The target was archease from Archaea, a small protein that assists RNA ligation.

Target sequence: MRLSDKEEQEKRFKFLEHTADAYIEARGESLEEAYANAAIAMFQVMTETSKVEPKTEESIEVEGKDLSSLLYSWLEELLVRHEIKNRLYSKFHIEIIEAQRESYRLKAKIYGEDFNSKKHPSKTEVKAVTFHMMEIDQSGDQNRIRFVLDL

Its binding site combined an acidic strand, a helix with aromatic and acidic side chains, and neighbouring strands and loops that offered further rings and charges. The binder was a 126-residue nanobody (VHH).

Starting sequence: EVQLVESGGGLVQPGGSLRLSCAASGRIDSILEEAWYRQAPGKGRELVAGITRAGRTYYADSVKGRFTISRDNAKNTLYLQMNSLRPEDTAVYYCVAFVRILRRGSFRGARVEEYWGQGTLVTVSS

All structures and binding effects described here were computed predictions, not measurements. Residues are numbered sequentially along each chain, without an antibody numbering scheme. Each candidate carried mutations in the binder and was compared with the template, meaning the best design up to that point.

Following mutation of Tyr58 to Ile, the complex showed greatly impaired predicted binding. This CDR2 tyrosine had rested against the target's His132, and a branched aliphatic side chain may have been a poor substitute for its flat ring. The candidate could not be placed reliably on the target, and the starting design remained the template.

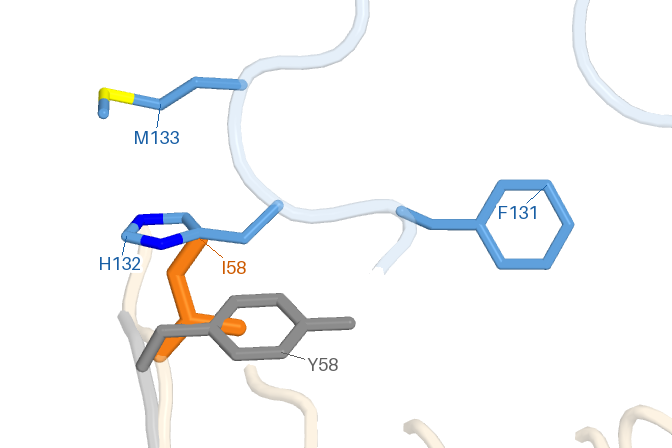
Tyr58 to Ile is overlaid near target Phe131, His132 and Met133, with the old side chain gray, the new one orange and target residues blue. Here and below, any dashes link polar atoms that lie close in one sampled model; some don't hold up in repeat predictions, and the text doesn't count them.

The candidate combining Arg56 to Gln with Arg108 to Leu was predicted to associate less readily than the template. Arg56 in CDR2 had formed salt bridges with target Asp21 and Asp150, whereas Arg108 in CDR3 only grazed target Glu61. Losing the charge beside the aspartates seemed the likelier cause, although the mutations were not separated and the new pose was uncertain.

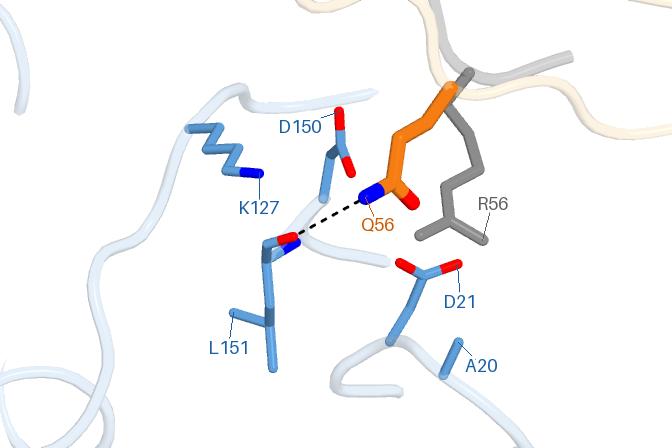
Arg56 to Gln is shown with target Asp21, Lys127 and Asp150.

Tyr58 to Asn was computed to be strongly unfavorable. No dependable pose emerged, but the short amide probably could not replace the ring's packing against target His132. With both a polar and a hydrophobic replacement faring badly, the tyrosine's size and shape appeared to matter, and it was kept.

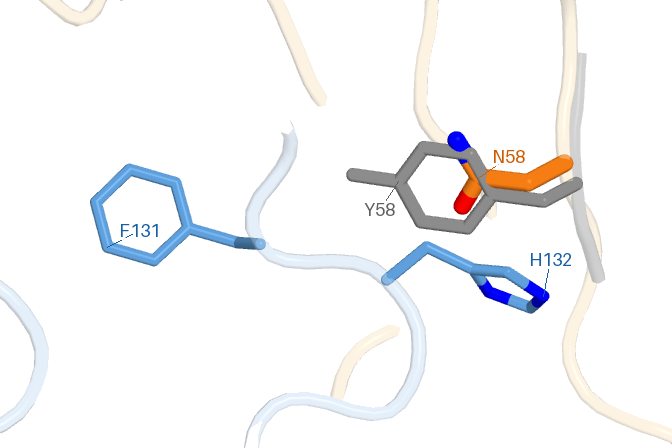
Tyr58 to Asn is shown beside target Phe131 and His132.

After Glu33 to His and Arg111 to Thr, the binder was expected to hold the target far more loosely than the template did. Glu33 in CDR1 had hydrogen bonded to target Tyr72 and the backbone of Phe131 while lying against Thr130. Arg111 in CDR3 had formed a salt bridge with target Glu63. Each mutation removed a charged group with a specific partner, so either could explain the decline; the new contacts were unresolved.

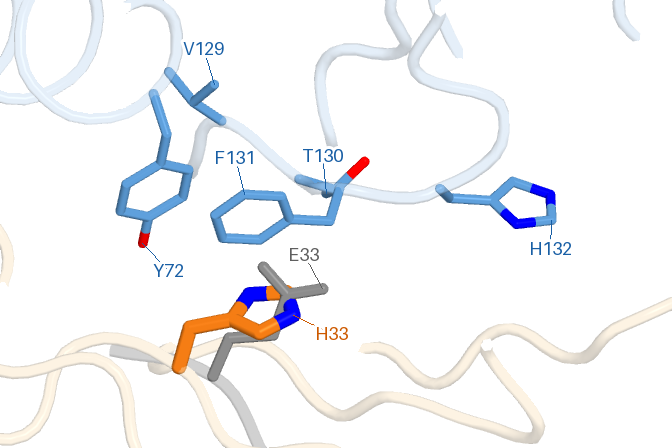
Glu33 to His is shown among target Tyr72, Thr130 and Phe131.

Glu114 to Trp, when placed in the template, shifted predicted binding sharply for the worse. This CDR3 glutamate had paired with target Lys65, despite lying near the like charge of target Asp66. The candidate had no trustworthy pose, but the loss of that salt bridge, or the indole's bulk, presumably outweighed any relief from repulsion.

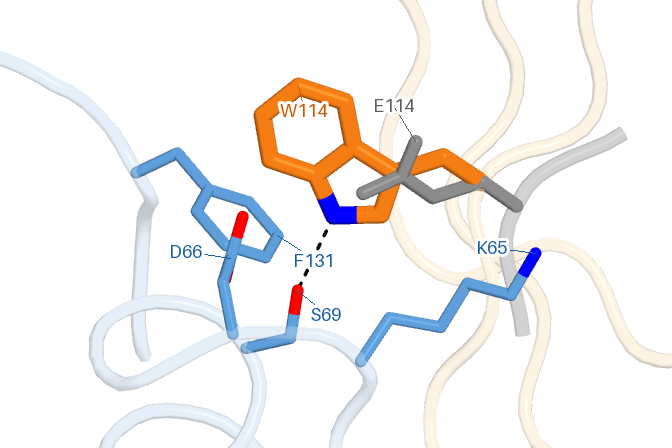
Glu114 to Trp is shown near target Lys65, Asp66 and Ser69.

The candidate with Phe107 to Val and Gly109 to Ser might well bind more tightly than the template, the prediction indicated. In CDR3, Phe107 had lain along target Glu61, Val62 and Glu63, whereas valine only brushed Glu61. Serine, however, packed against Glu61, which glycine had scarcely reached, and the binder's Arg56 gained packing against target Asp21. The loop may have settled more comfortably along the strand, though neither mutation could be credited alone. Both entered the template.

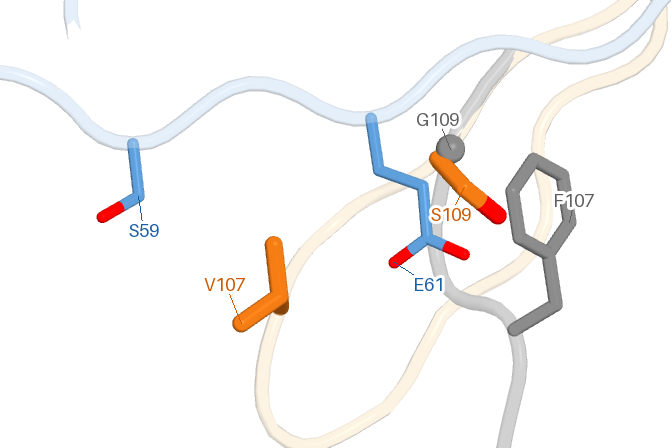
Phe107 to Val and Gly109 to Ser are overlaid beside target Ser59 and Glu61.

Following Ala54 to Asp and Ser109 to His, modelled binding was severely impaired. Ala54 in CDR2 had touched target Lys127, and Ser109 had touched target Glu61. Aspartate might have been expected to suit the lysine, but it also brought negative charge toward an acidic surface, while histidine may have crowded the strand. Without a reliable pose, these explanations remained open.

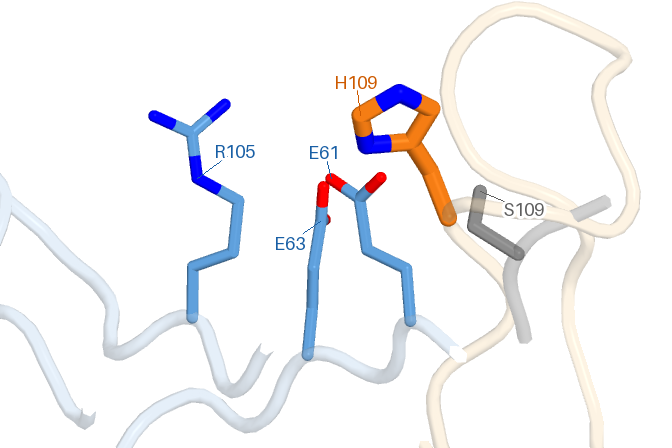
Ser109 to His is overlaid near target Glu61, Glu63 and Arg105.

With Thr52 to Tyr and Tyr58 to Arg, the binder was predicted to associate much less readily than the template. Thr52 in CDR2 had fitted against target Thr130 and Asp150, hydrogen bonding to the latter, and tyrosine was plausibly too long to do the same. The candidate, whose placement was uncertain, also gave up the ring facing target His132, so it said little about position 52 alone.

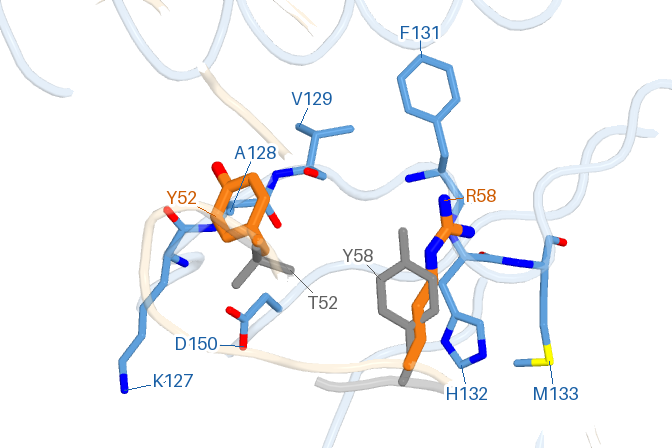
Thr52 to Tyr and Tyr58 to Arg are overlaid near target Lys127, His132 and Asp150.

Val112 to Leu was favorable for predicted binding and was carried forward. In CDR3, valine had packed against target Tyr72 and Ser73, with a hydrogen bond from its backbone to Ser73. Leucine kept Tyr72, reached target Ser69 and Phe131, and made a main-chain hydrogen bond with the backbone of target Glu63. The longer hydrophobic side chain apparently filled the space between helix and loop better, even though binder Glu33 and Arg56 lost their packing against target Phe131 and Asp21, respectively.

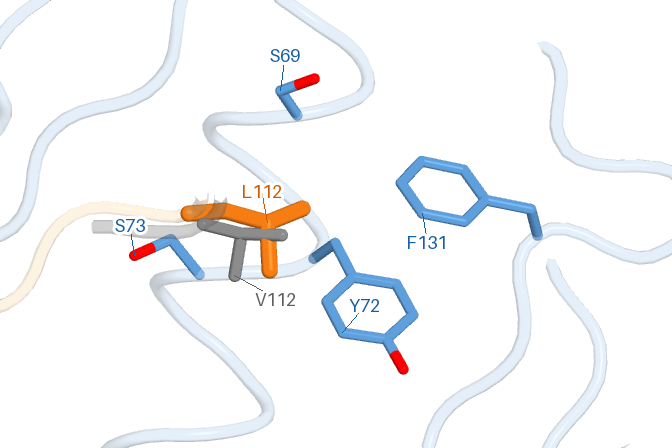
Val112 to Leu is shown among target Ser69, Tyr72, Ser73 and Phe131.

After Glu33 to Val and Arg111 to Trp, the binder's computed hold on the target was far looser than the template's, and its position was poorly defined. Valine could not supply the side-chain hydrogen bonds to target Tyr72 and Phe131, nor tryptophan the salt bridge to target Glu63. These binder positions had again changed together, leaving their separate importance unknown.

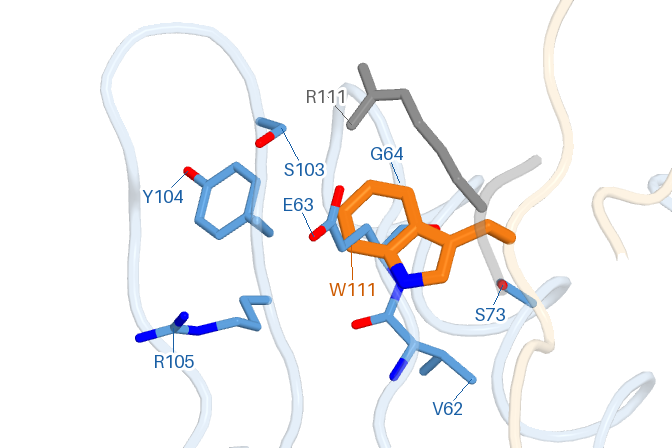
Arg111 to Trp is overlaid near target Val62, Glu63 and Gly64.

Introducing Ser109 to Lys and Leu112 to Ser moved predicted binding in a strongly unfavorable direction. Serine at 112 was probably too small and polar to replace leucine against target Tyr72 and Phe131. Lysine at 109 could in principle have paired with target Glu61, but no credible pose supported that, and any benefit was insufficient.

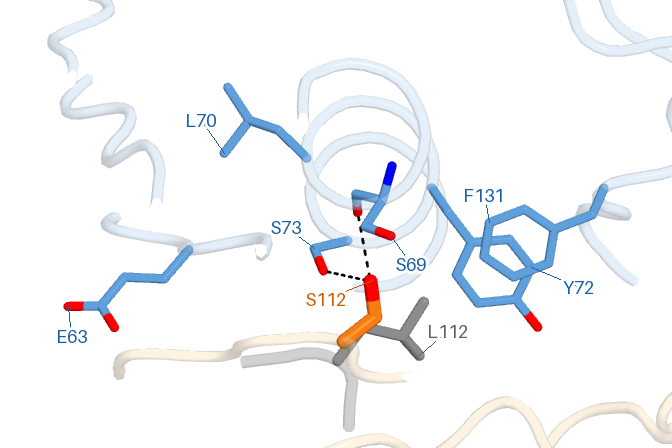
Leu112 to Ser is shown with target Ser69, Tyr72 and Phe131.

As modelled, the candidate with Arg53 to Lys and Phe98 to Trp might well bind more tightly than the template. Lysine in CDR2 preserved the salt bridge to target Glu76 and added packing against target Ala128. Tryptophan in CDR3 met target Phe131, as phenylalanine had, and the binder's Glu33 regained its packing there. Both mutations conserved the existing chemistry and may have refined the fit. They entered the template together, their individual contributions unknown.

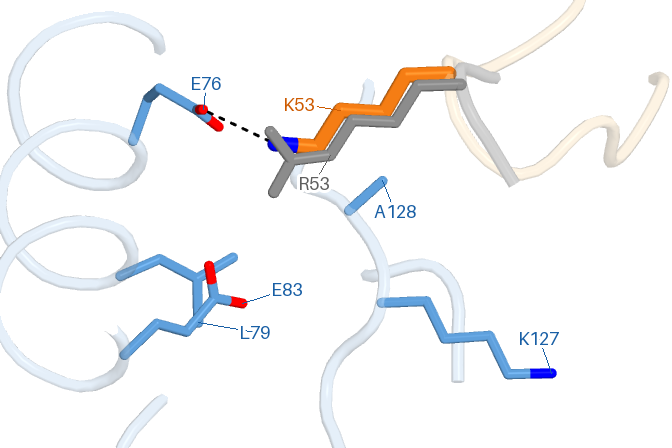
Arg53 to Lys is shown near target Glu76, Lys127 and Ala128.

Following Leu32 to Phe and Arg111 to Gln, the complex showed much poorer predicted binding. Leu32 in CDR1 had nestled against Tyr72 and Glu76 on the target helix, where a rigid ring may not have fitted. Glutamine also removed the charge that had paired with target Glu63. The pose was too uncertain to distinguish these causes.

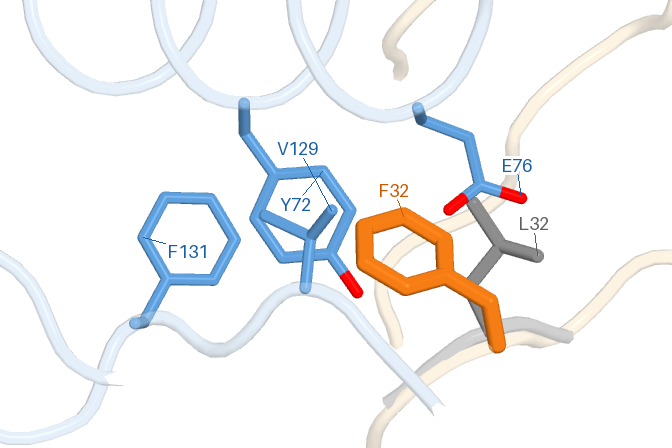
Leu32 to Phe is overlaid beside target Tyr72, Glu76, Val129 and Phe131.

The Leu112 to Tyr candidate was expected to associate far less readily than the template. Tyrosine left leucine's contacts with target Ser69, Tyr72 and Phe131 and lay instead against Ser73, Glu76 and Glu77, hydrogen bonding to the last. Binder positions 110 and 112 both lost their backbone hydrogen bonds to target Glu63, and binder Glu33 exchanged its bond to target Tyr72 for one to Thr130. The larger side chain seemed to have displaced CDR3 from the strand, at a cost the new contacts did not repay.

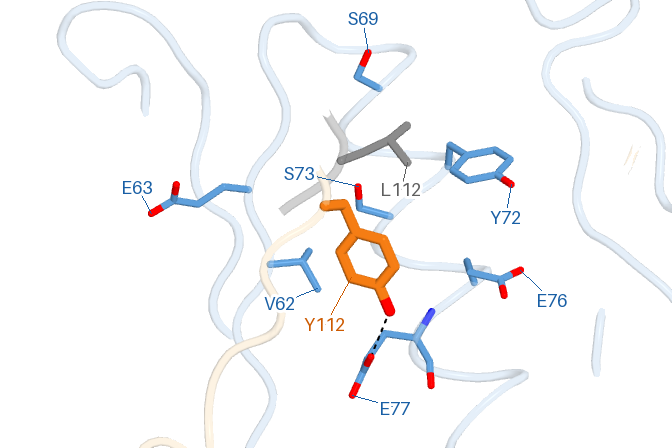
Leu112 to Tyr is shown with target Glu63, Tyr72, Ser73, Glu76 and Glu77.

Lys53 to Ile and Leu112 to Ile, placed together in the template, weakened predicted binding greatly and left no convincing pose. The first removed the charge facing target Glu76. The second moved a branch closer to the backbone, perhaps spoiling the fit against target Tyr72 and Phe131. Neither was retained.

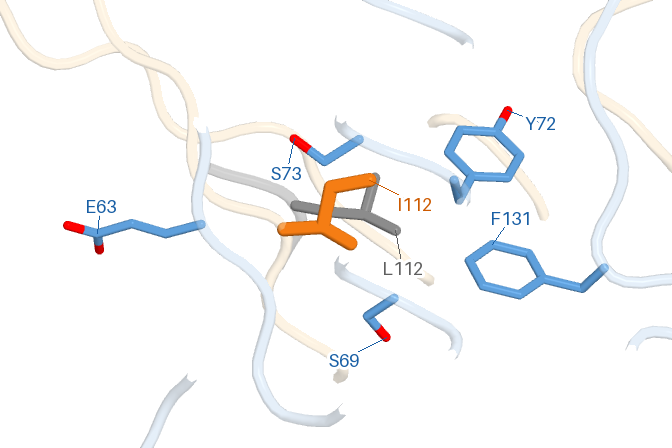
Leu112 to Ile is shown among target Ser69, Tyr72 and Phe131.

The best design overall carried Arg53 to Lys, Phe98 to Trp, Phe107 to Val, Gly109 to Ser and Val112 to Leu. Its interface was modelled with confidence, and its predicted binding was far better than that of the starting design.

Final sequence: EVQLVESGGGLVQPGGSLRLSCAASGRIDSILEEAWYRQAPGKGRELVAGITKAGRTYYADSVKGRFTISRDNAKNTLYLQMNSLRPEDTAVYYCVAWVRILRRGSVRSARLEEYWGQGTLVTVSS

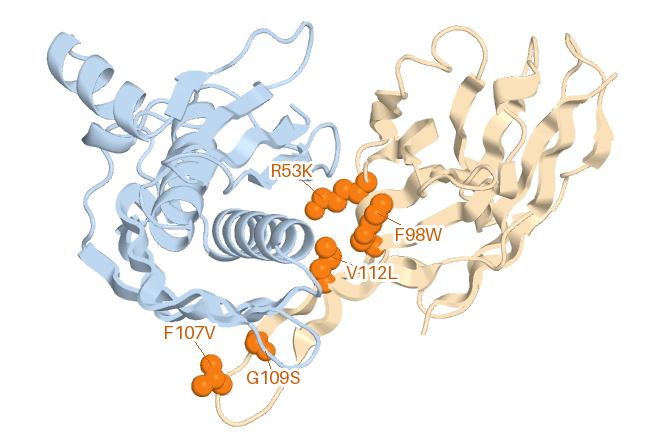
The whole final complex is shown with the target pale blue, the binder pale orange and side chains that differ from the start as orange spheres.

The predictions favored a binder that covered the target's Tyr72 and Phe131 with well-fitted hydrophobic side chains: leucine at 32 and 112, and an aromatic ring at 98. Single mutations gave the clearest support to the binder's Leu112, to Tyr58 against target His132, and to Glu114 opposite target Lys65. Paired mutations suggested, less directly, keeping positive charges at binder positions 53, 56 and 111, facing target Glu76, Asp21 and Glu63, along with the hydrogen bonds of binder Glu33 and Thr52. The binder's Arg100 paired with target Glu77 but was never varied.

The favored designs also had compact side chains at 54, 107 and 109, and in the best one the CDR3 backbone bonded to the target strand at Glu61 and Glu63. The predictions argued against removing paired charges, giving up the ring at 58, or placing a side chain at 112 that drew CDR3 away from that strand.